# Single-residue edits to a nanobody designed against ribosomal protein L7 Ae

The target is the 30S ribosomal protein L7 Ae from Staphylococcus.

Target sequence: MNEQQFLNFLGLAMRAGKVKTGESVIITEVKKRRLKLVLIASDASESTKNNIINKCNSYQTPYRIVSNRNDLGDALGKGTRVNVGITDQGFAKKLMSMIDE

Starting nanobody, numbered sequentially along the chain: EVQLVESGGGLVQPGGSLRLSCAASYFDFNFYLMSWVRQAPGKGLEWIGRINQQGSTKYNPSLQSLVTISRDNSKNTLYLQMNSLRAEDTATYYCALQIGSGRLYDYWGQGTTVTVSS

Computed backbone of the complex, before any changes:
């Protein structure tokens, strides 16, 4: 995966208003089936990863463990972020394809 | 609930070819990377390869000259083409869905058995 291209495209998704963040927000949106992809920072705690992963599996929401909290936060123009949700299928599909290269 | 059903297995002669199918139901097939794995009798699981959402493939290097993975997103079907089959390719073949990168495979089919014998 070209990490810089991935992070740049994630920033585009944020500017297009297609990104949610925050663990409670992500869990709520997963339960409503509004997220097309969840990104989990590689340096998130195991309990955080497991909590999000279990919810994603229960609602058949795709997820990827990628990057780190600093780089994810920087791509969004925010502080550190361990969870990022993508609401748009087009952006999610492209991001997934960059990861699944 | 995700359903994956493999078919197309059977008896084939050494040197022959076979195409396996995997019918997918109850999830958005177009959105996911899909994989093929196999298990020979008395052996562990062996990864064959995977195909991403746009049709890009990666294969087990030891098998890459023998197999081709394809998908038809309009039919929710995954395919495994196998050529130049050998007795060592006798196995149960499974298609598998990986929901996320933190787990190996979350959903599997029941498998279809391929026997390569004279």
């Amino acid at each position: 995966m070209n990490e810089q291209q991935f992070l740049n495209f994630l920033g585009l998704a944020m500017r297009a208003g297609k990104v949610k963040t925050g663990e409670s927000v992500i869990i709520t949106e997963v339960k409503k089936r509004r997220l097309k992809l969840v990104l989990i920072a590689s340096d998130a705690s195991e309990s955080t990863k497991n909590n999000i992963i279990n919810k994603c599996n229960s609602y058949q929401t795709p997820y990827r463990i990628v990057s780190n909290r600093n780089d994810l936060g920087d791509a969004l123009g925010k502080g550190t972020r361990v969870n990022v949700g993508i609401t748009d299928q087009g952006f999610a599909k492209k991001l997934m394809s960059m990861i699944d290269e | 609930e995700v359903q994956l059903v493999e078919s197309g297995g059977g008896l084939v002669q050494p040197g022959g070819s076979l195409r396996l199918s995997c019918a997918a139901s109850y999830f958005d097939f177009n959105f996911y990377l899909m994989s093929w794995v196999r298990q020979a009798p008395g052996k562990g699981l062996e990864w064959i390869g995977r195909i991403n959402q746009q049709g890009s493939t990666k294969y087990n290097p030891s098998l890459q000259s023998l197999v081709t993975i394809s998908r038809d997103n309009s039919k929710n079907t995954l395919y495994l083409q196998m050529n130049s089959l050998r007795a060592e390719d006798t196995a149960t073949y499974y298609c598998a869905l990986q929901i996320g990168s933190g787990r190996l495979y979350d959903y599997w089919g029941q498998g279809t058995t391929v026997t390569v014998s004279s």

All structures and effects on binding are a model's predictions, presumably reasonable but not measured.

## Step 1: F31R

F31R is expected to weaken the complex relative to the starting design, which remains the parent sequence. Phe31, in the binder's CDR1, rests against the target's loop residue Pro62 and helical residues Gln89, Ala92, Lys93 and Met96. With arginine here, the model finds no reliable binding pose. A flexible, positively charged side chain is probably a poor substitute for an aromatic ring on this largely nonpolar patch, particularly beside a lysine.

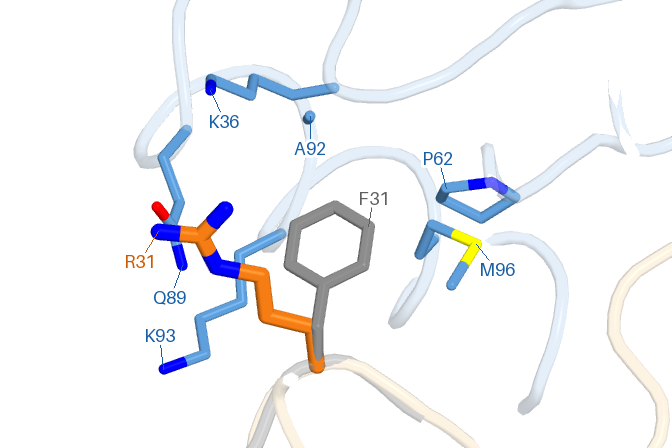
F31R overlaid on the parent pose, with the old side chain in gray, the new one in orange, and target residues including Pro62, Lys93 and Met96 in blue. Throughout, dashed lines are the polar contacts of just the one model drawn; only those that persist from model to model count as bonds in the text.

## Step 2: G100V

The G100V variant is predicted to bind more loosely than the parent sequence and is set aside. Gly100, in the binder's CDR3, only grazes the target's strand residues Tyr63 and Arg64, but its neighbors Ile99 and Ser101 both form backbone-to-backbone hydrogen bonds with Tyr63. The valine variant cannot be placed with confidence. A branched side chain may crowd this close approach or restrict a backbone shape that glycine adopts easily.

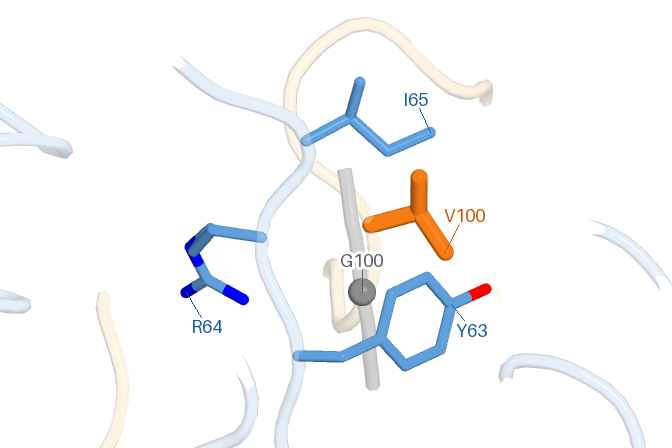
G100V beside target residues Tyr63, Arg64 and Ile65.

## Step 3: G102M

G102M is computed to be roughly affinity-neutral, so the parent sequence stands. Gly102 in CDR3 makes only marginal contact with target Tyr63. Methionine brushes both Tyr63 and Ile53, and binder Ser101 gains packing against target Ile65. The position seems to have room for a long nonpolar side chain, but probably buries too little of it to benefit.

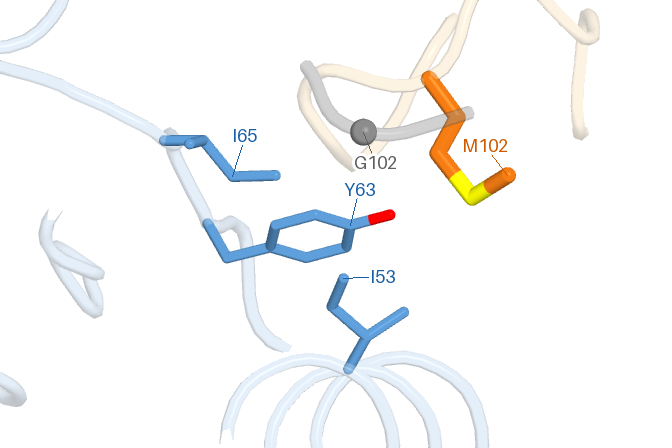
G102M with target residues Ile53, Tyr63 and Ile65.

## Step 4: F31V

If the binder takes on F31V, its engagement with the target is expected to be impaired, and the edit is dropped. The broad contact of Phe31 with target Pro62 and the helix bearing Met96 gives way to an uncertain pose. Valine is nonpolar too, which suggests that hydrophobicity alone is insufficient and that the ring's reach or flat face matters.

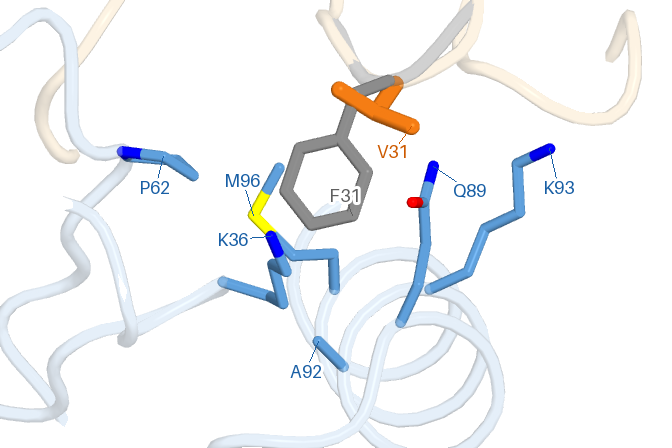
F31V superimposed on the parent pose, among target residues including Pro62, Ala92 and Met96.

## Step 5: N52G

N52G appears to improve binding in the model, and the variant becomes the parent sequence. Asn52, in the binder's CDR2, lies at the edge of contact with target Asp100 and Ser97, and glycine only skims the C-terminal Glu101. The gains occur nearby, where binder Gln53, Gln54 and Ser56 each acquire a backbone hydrogen bond to Glu101. Removing the side chain plausibly gives the loop the space or flexibility to settle around the target's acidic end.

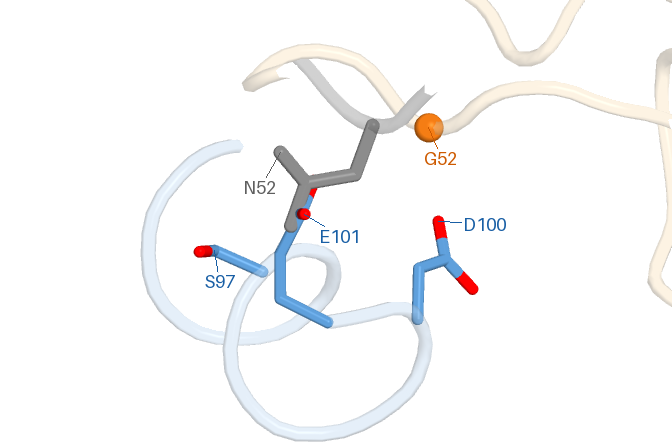
N52G near target residues Ser97, Asp100 and Glu101.

## Step 6: N30S

With N30S, the binder is expected to bind more tightly, and the parent sequence now carries N30S+N52G. Asn30 in CDR1 has no consistent contact with the target, whereas serine forms a hydrogen bond with target Lys93. Its short hydroxyl-bearing side chain may suit the space beside this lysine, adding a polar contact to a residue that binder Phe31 already leans on.

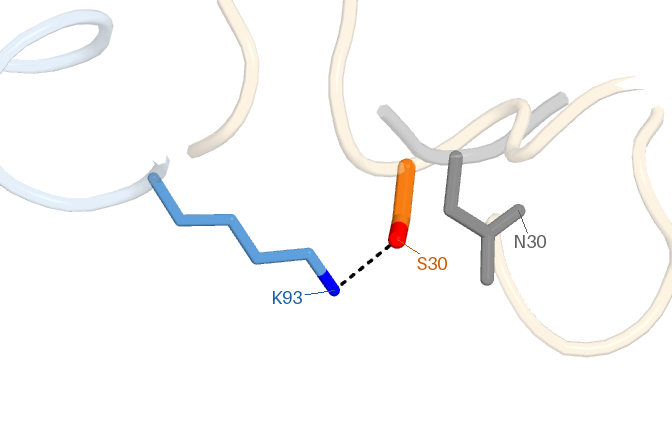
N30S next to target Lys93.

## Step 7: Q53F

Q53F is expected to leave the strength of the complex about unchanged and is not carried forward. Gln53 in CDR2 packs against and hydrogen-bonds to target Asp100, while its backbone bonds to Glu101. Phenylalanine instead lies against target Lys93 and Met96.

Other contacts shift too. Binder Phe31 gains packing with target Lys36, and binder Tyr32 gains packing and a hydrogen bond with target Gln60 while leaving Met96. The hydrogen bonds from binder Ser30 to target Lys93 and from binder Gln54 to target Glu101 disappear. The gains and losses seem to cancel.

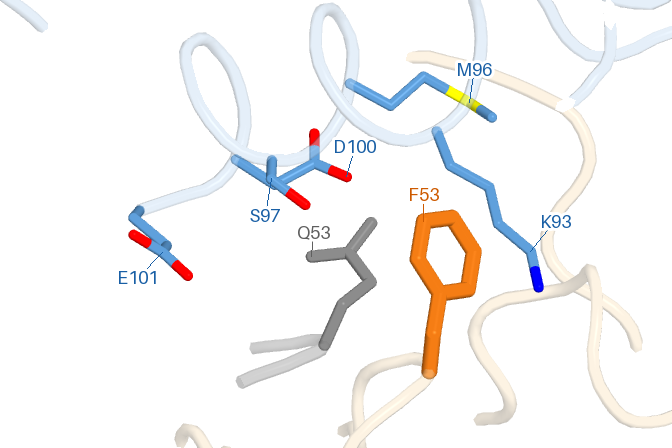
Q53F with target residues Lys93, Met96, Ser97, Asp100 and Glu101.

## Step 8: G100Y

The G100Y variant is predicted to bind far more loosely, so Gly100 stays. Tyrosine packs against target Asn57 and Tyr63, making more direct contact than glycine does. However, binder Ser101 loses its hydrogen bonds to the backbone of target Tyr63 and Ile65, and binder Gln53 loses its backbone bond to target Glu101. Together with G100V, this suggests that bulk here disturbs the fit of CDR3 along the target strand, at a cost that added packing cannot repay.

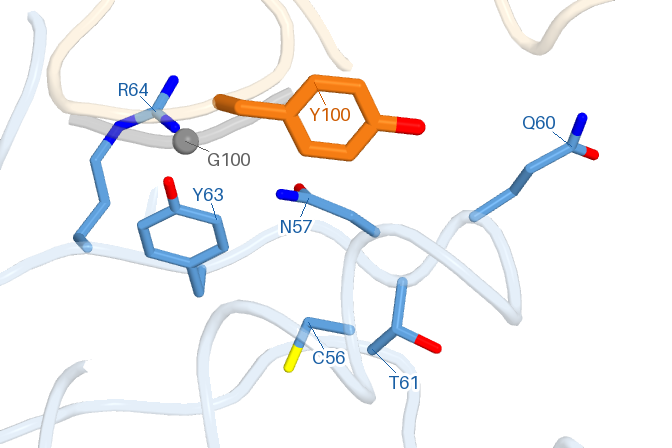
G100Y among target residues including Asn57, Gln60, Tyr63 and Arg64.

## Step 9: F31H

F31H is computed to be strongly affinity-reducing and is discarded. Phe31 spans the target surface from Pro62 to Met96, but the histidine variant has no dependable pose. Histidine preserves a flat ring, though a smaller and more polar one, so the patch probably needs nonpolar area as well as aromatic shape.

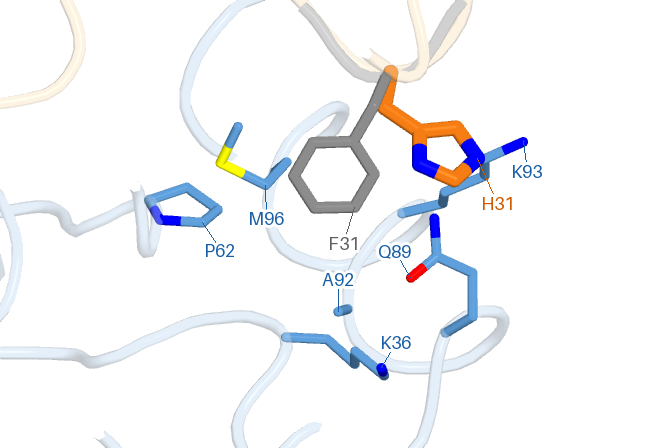
F31H laid onto the parent pose, with target residues including Pro62, Gln89 and Met96.

## Step 10: Q53R

If the binder takes on Q53R, its engagement with the target is predicted to be severely impaired, and the parent sequence keeps Gln53. Glutamine's partners, target Asp100 and Glu101, are acidic and might seem to invite arginine, yet the model cannot settle on a pose for the variant. Repulsion from nearby target Lys93 would fit the tolerance of uncharged phenylalanine, but there are no reliable contacts to confirm this.

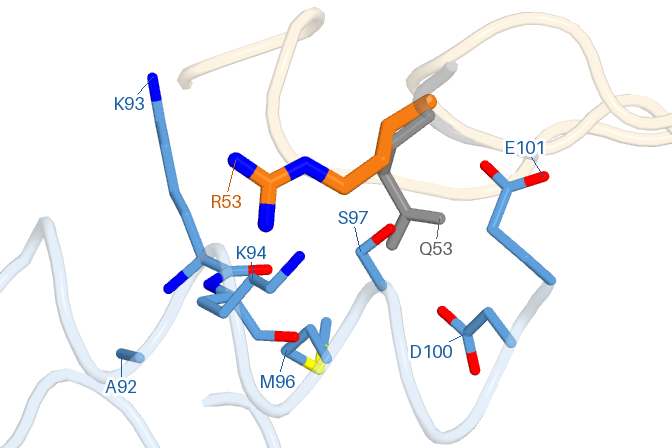
Q53R overlaid on the parent pose, near target residues including Lys93, Lys94, Asp100 and Glu101.

## Step 11: S30E

S30E appears to impair modelled binding greatly and is not kept. Ser30 hydrogen-bonds to target Lys93, whereas glutamate hardly touches that lysine despite its opposite charge. Binder Tyr32 also loses its packing against target Met96. The longer side chain may bring a charge to the interface without a well-placed partner, although these few changes do not fully explain so large an effect.

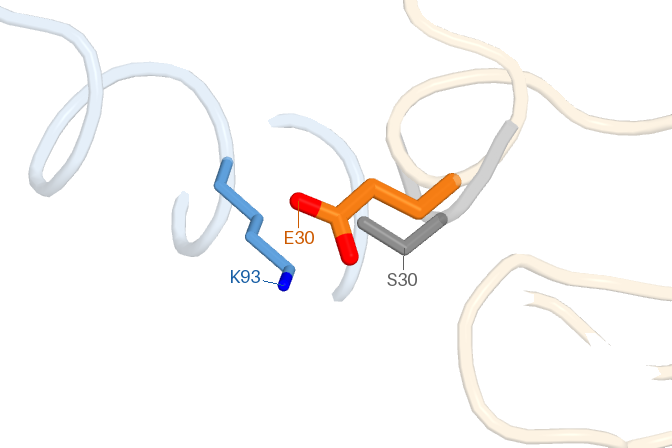
S30E beside target Lys93.

## Step 12: F31L

With F31L, the binder is expected to bind much less tightly, and the parent sequence is unchanged. No trustworthy arrangement replaces the packing of Phe31 against target Pro62, Gln89, Ala92, Lys93 and Met96. Leucine is often a conservative replacement, but its shorter, branched side chain presumably cannot cover both loop and helix as the ring does.

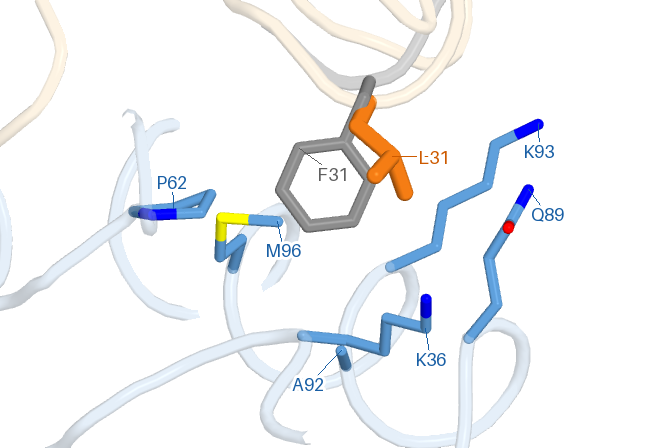
F31L with target residues Lys36, Pro62, Gln89, Ala92, Lys93 and Met96.

## Step 13: F31S

F31S is expected to weaken the complex substantially and is dropped. Serine removes nearly all the surface that Phe31 presents to target Pro62 and the adjacent helix, and the binder's placement becomes uncertain. A small polar group probably leaves this patch uncovered.

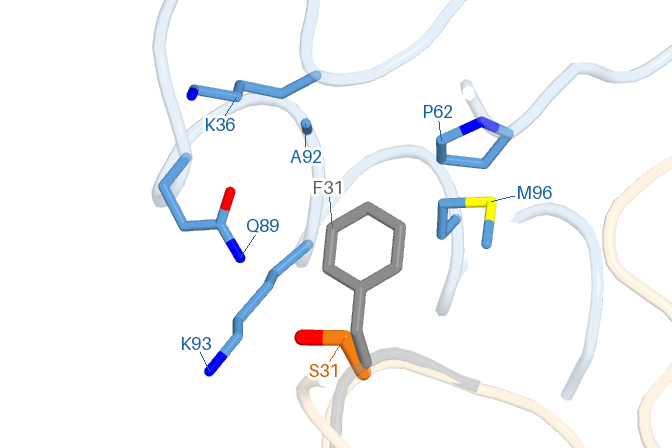
F31S superimposed on the parent pose, facing target residues including Pro62, Ala92 and Met96.

## Step 14: S30Y

The S30Y variant is predicted to bind more loosely, so Ser30 remains. Tyrosine trades serine's hydrogen bond to target Lys93 for packing against that residue and a hydrogen bond to target Gln89. As with S30E, binder Tyr32 loses contact with target Met96. Larger side chains at position 30 may shift the seating of CDR1 enough to outweigh any contacts they add.

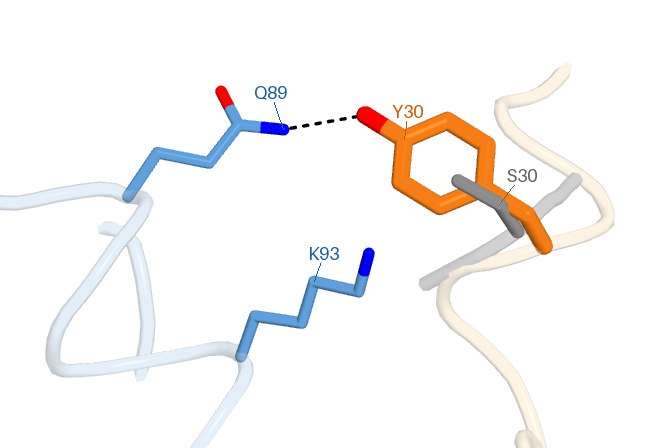
S30Y with target residues Gln89 and Lys93.

## Step 15: S101N

S101N is computed to be affinity-enhancing and joins the parent sequence. Ser101 in CDR3 pairs its backbone with target Tyr63, packs against Arg64 and hydrogen-bonds to the backbone of Ile65. Asparagine gives up the Tyr63 bond, keeps the other two contacts and adds packing against Ile65.

Elsewhere, binder Val2 and Tyr32 gain contacts with target Gln60, and binder Phe31 exchanges target Ala92 for Lys36. Binder Ser30 loses its bond to target Lys93, and binder Tyr32 leaves target Met96, so neither contact seems indispensable. The longer amide may fit the strand edge better, but its local effect cannot be separated from this wider adjustment.

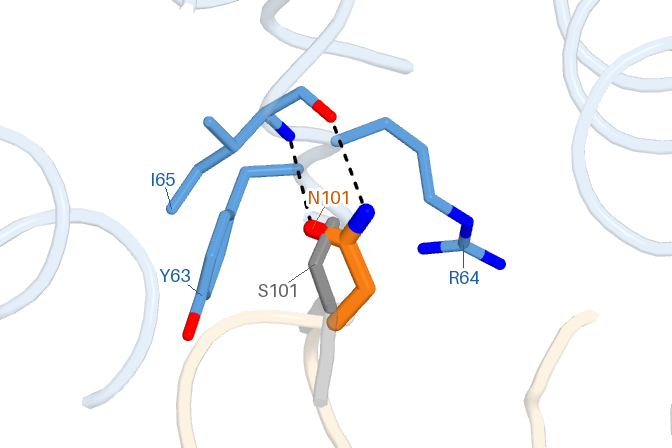
S101N along target residues Tyr63, Arg64 and Ile65.

## Step 16: F31H

If the updated parent sequence takes on F31H, its engagement with the target is predicted to be greatly impaired, and Phe31 is retained. The phenyl ring now contacts target Lys36, Pro62, Gln89, Lys93 and Met96, while histidine again yields no credible pose. The change in CDR3 apparently does not relieve the dependence on a large nonpolar ring in CDR1.

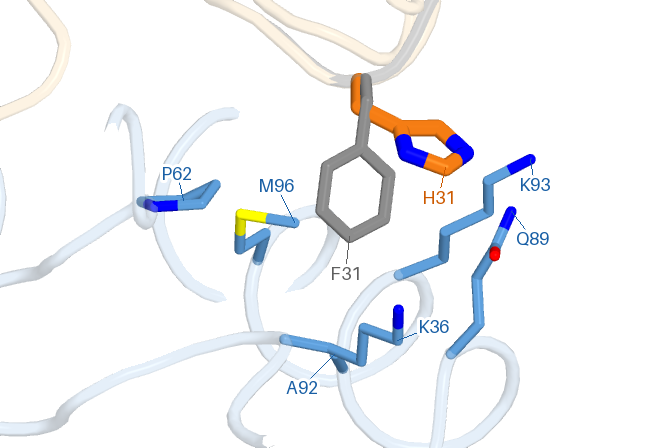
F31H laid onto the updated parent pose, with target residues including Lys36, Pro62 and Met96.

## The resulting design: N30S+N52G+S101N

The best design in the series carries N30S+N52G+S101N and is predicted to bind far better than the starting nanobody. Confidence in its modelled interface is moderate.

Final sequence: EVQLVESGGGLVQPGGSLRLSCAASYFDFSFYLMSWVRQAPGKGLEWIGRIGQQGSTKYNPSLQSLVTISRDNSKNTLYLQMNSLRAEDTATYYCALQIGNGRLYDYWGQGTTVTVSS

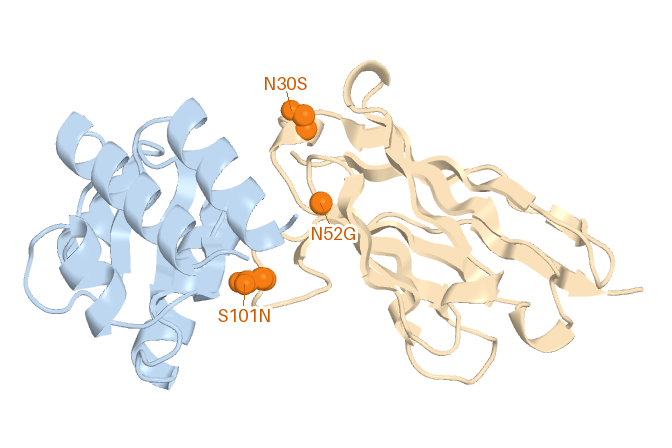
The whole final complex, with the target in pale blue, the binder in pale orange and the side chains changed by N30S+N52G+S101N as orange spheres.

## What the predictions favor against this target

In CDR1, the predictions favor phenylalanine at position 31, covering the target patch formed by Lys36, Pro62, Gln89, Lys93 and Met96. Beside it, binder Tyr32 engages target Gln60 and Pro62, and binder Leu33 rests against target Arg64 and Asp100. At position 30, small, neutral serine is preferred to asparagine, glutamate or tyrosine.

In CDR2, they favor glycine at position 52, with the backbones of Gln53, Gln54 and Ser56 bonding to target Glu101. Position 53 accepts either glutamine, which bonds to target Asp100, or phenylalanine, which packs against the helix.

In CDR3, they favor a close fit along the target strand from Tyr63 to Ile65. Binder Ile99 supplies nonpolar packing and backbone pairing, position 100 does best as glycine, and asparagine is preferred to serine at 101. Methionine at 102 is tolerated in the starting design but brings no clear gain. Binder Arg103, Asp106 and Tyr107 add hydrogen bonds to target Asn54, Asn57 and Gln60, respectively, although these positions, like 32, 33 and 99, are not varied here.

The predictions argue against replacing Phe31 with a smaller, polar or charged residue, adding bulk at positions 30 or 100, and placing arginine at 53. They also caution against choosing a side chain only because it offers more contact or has an opposite charge nearby.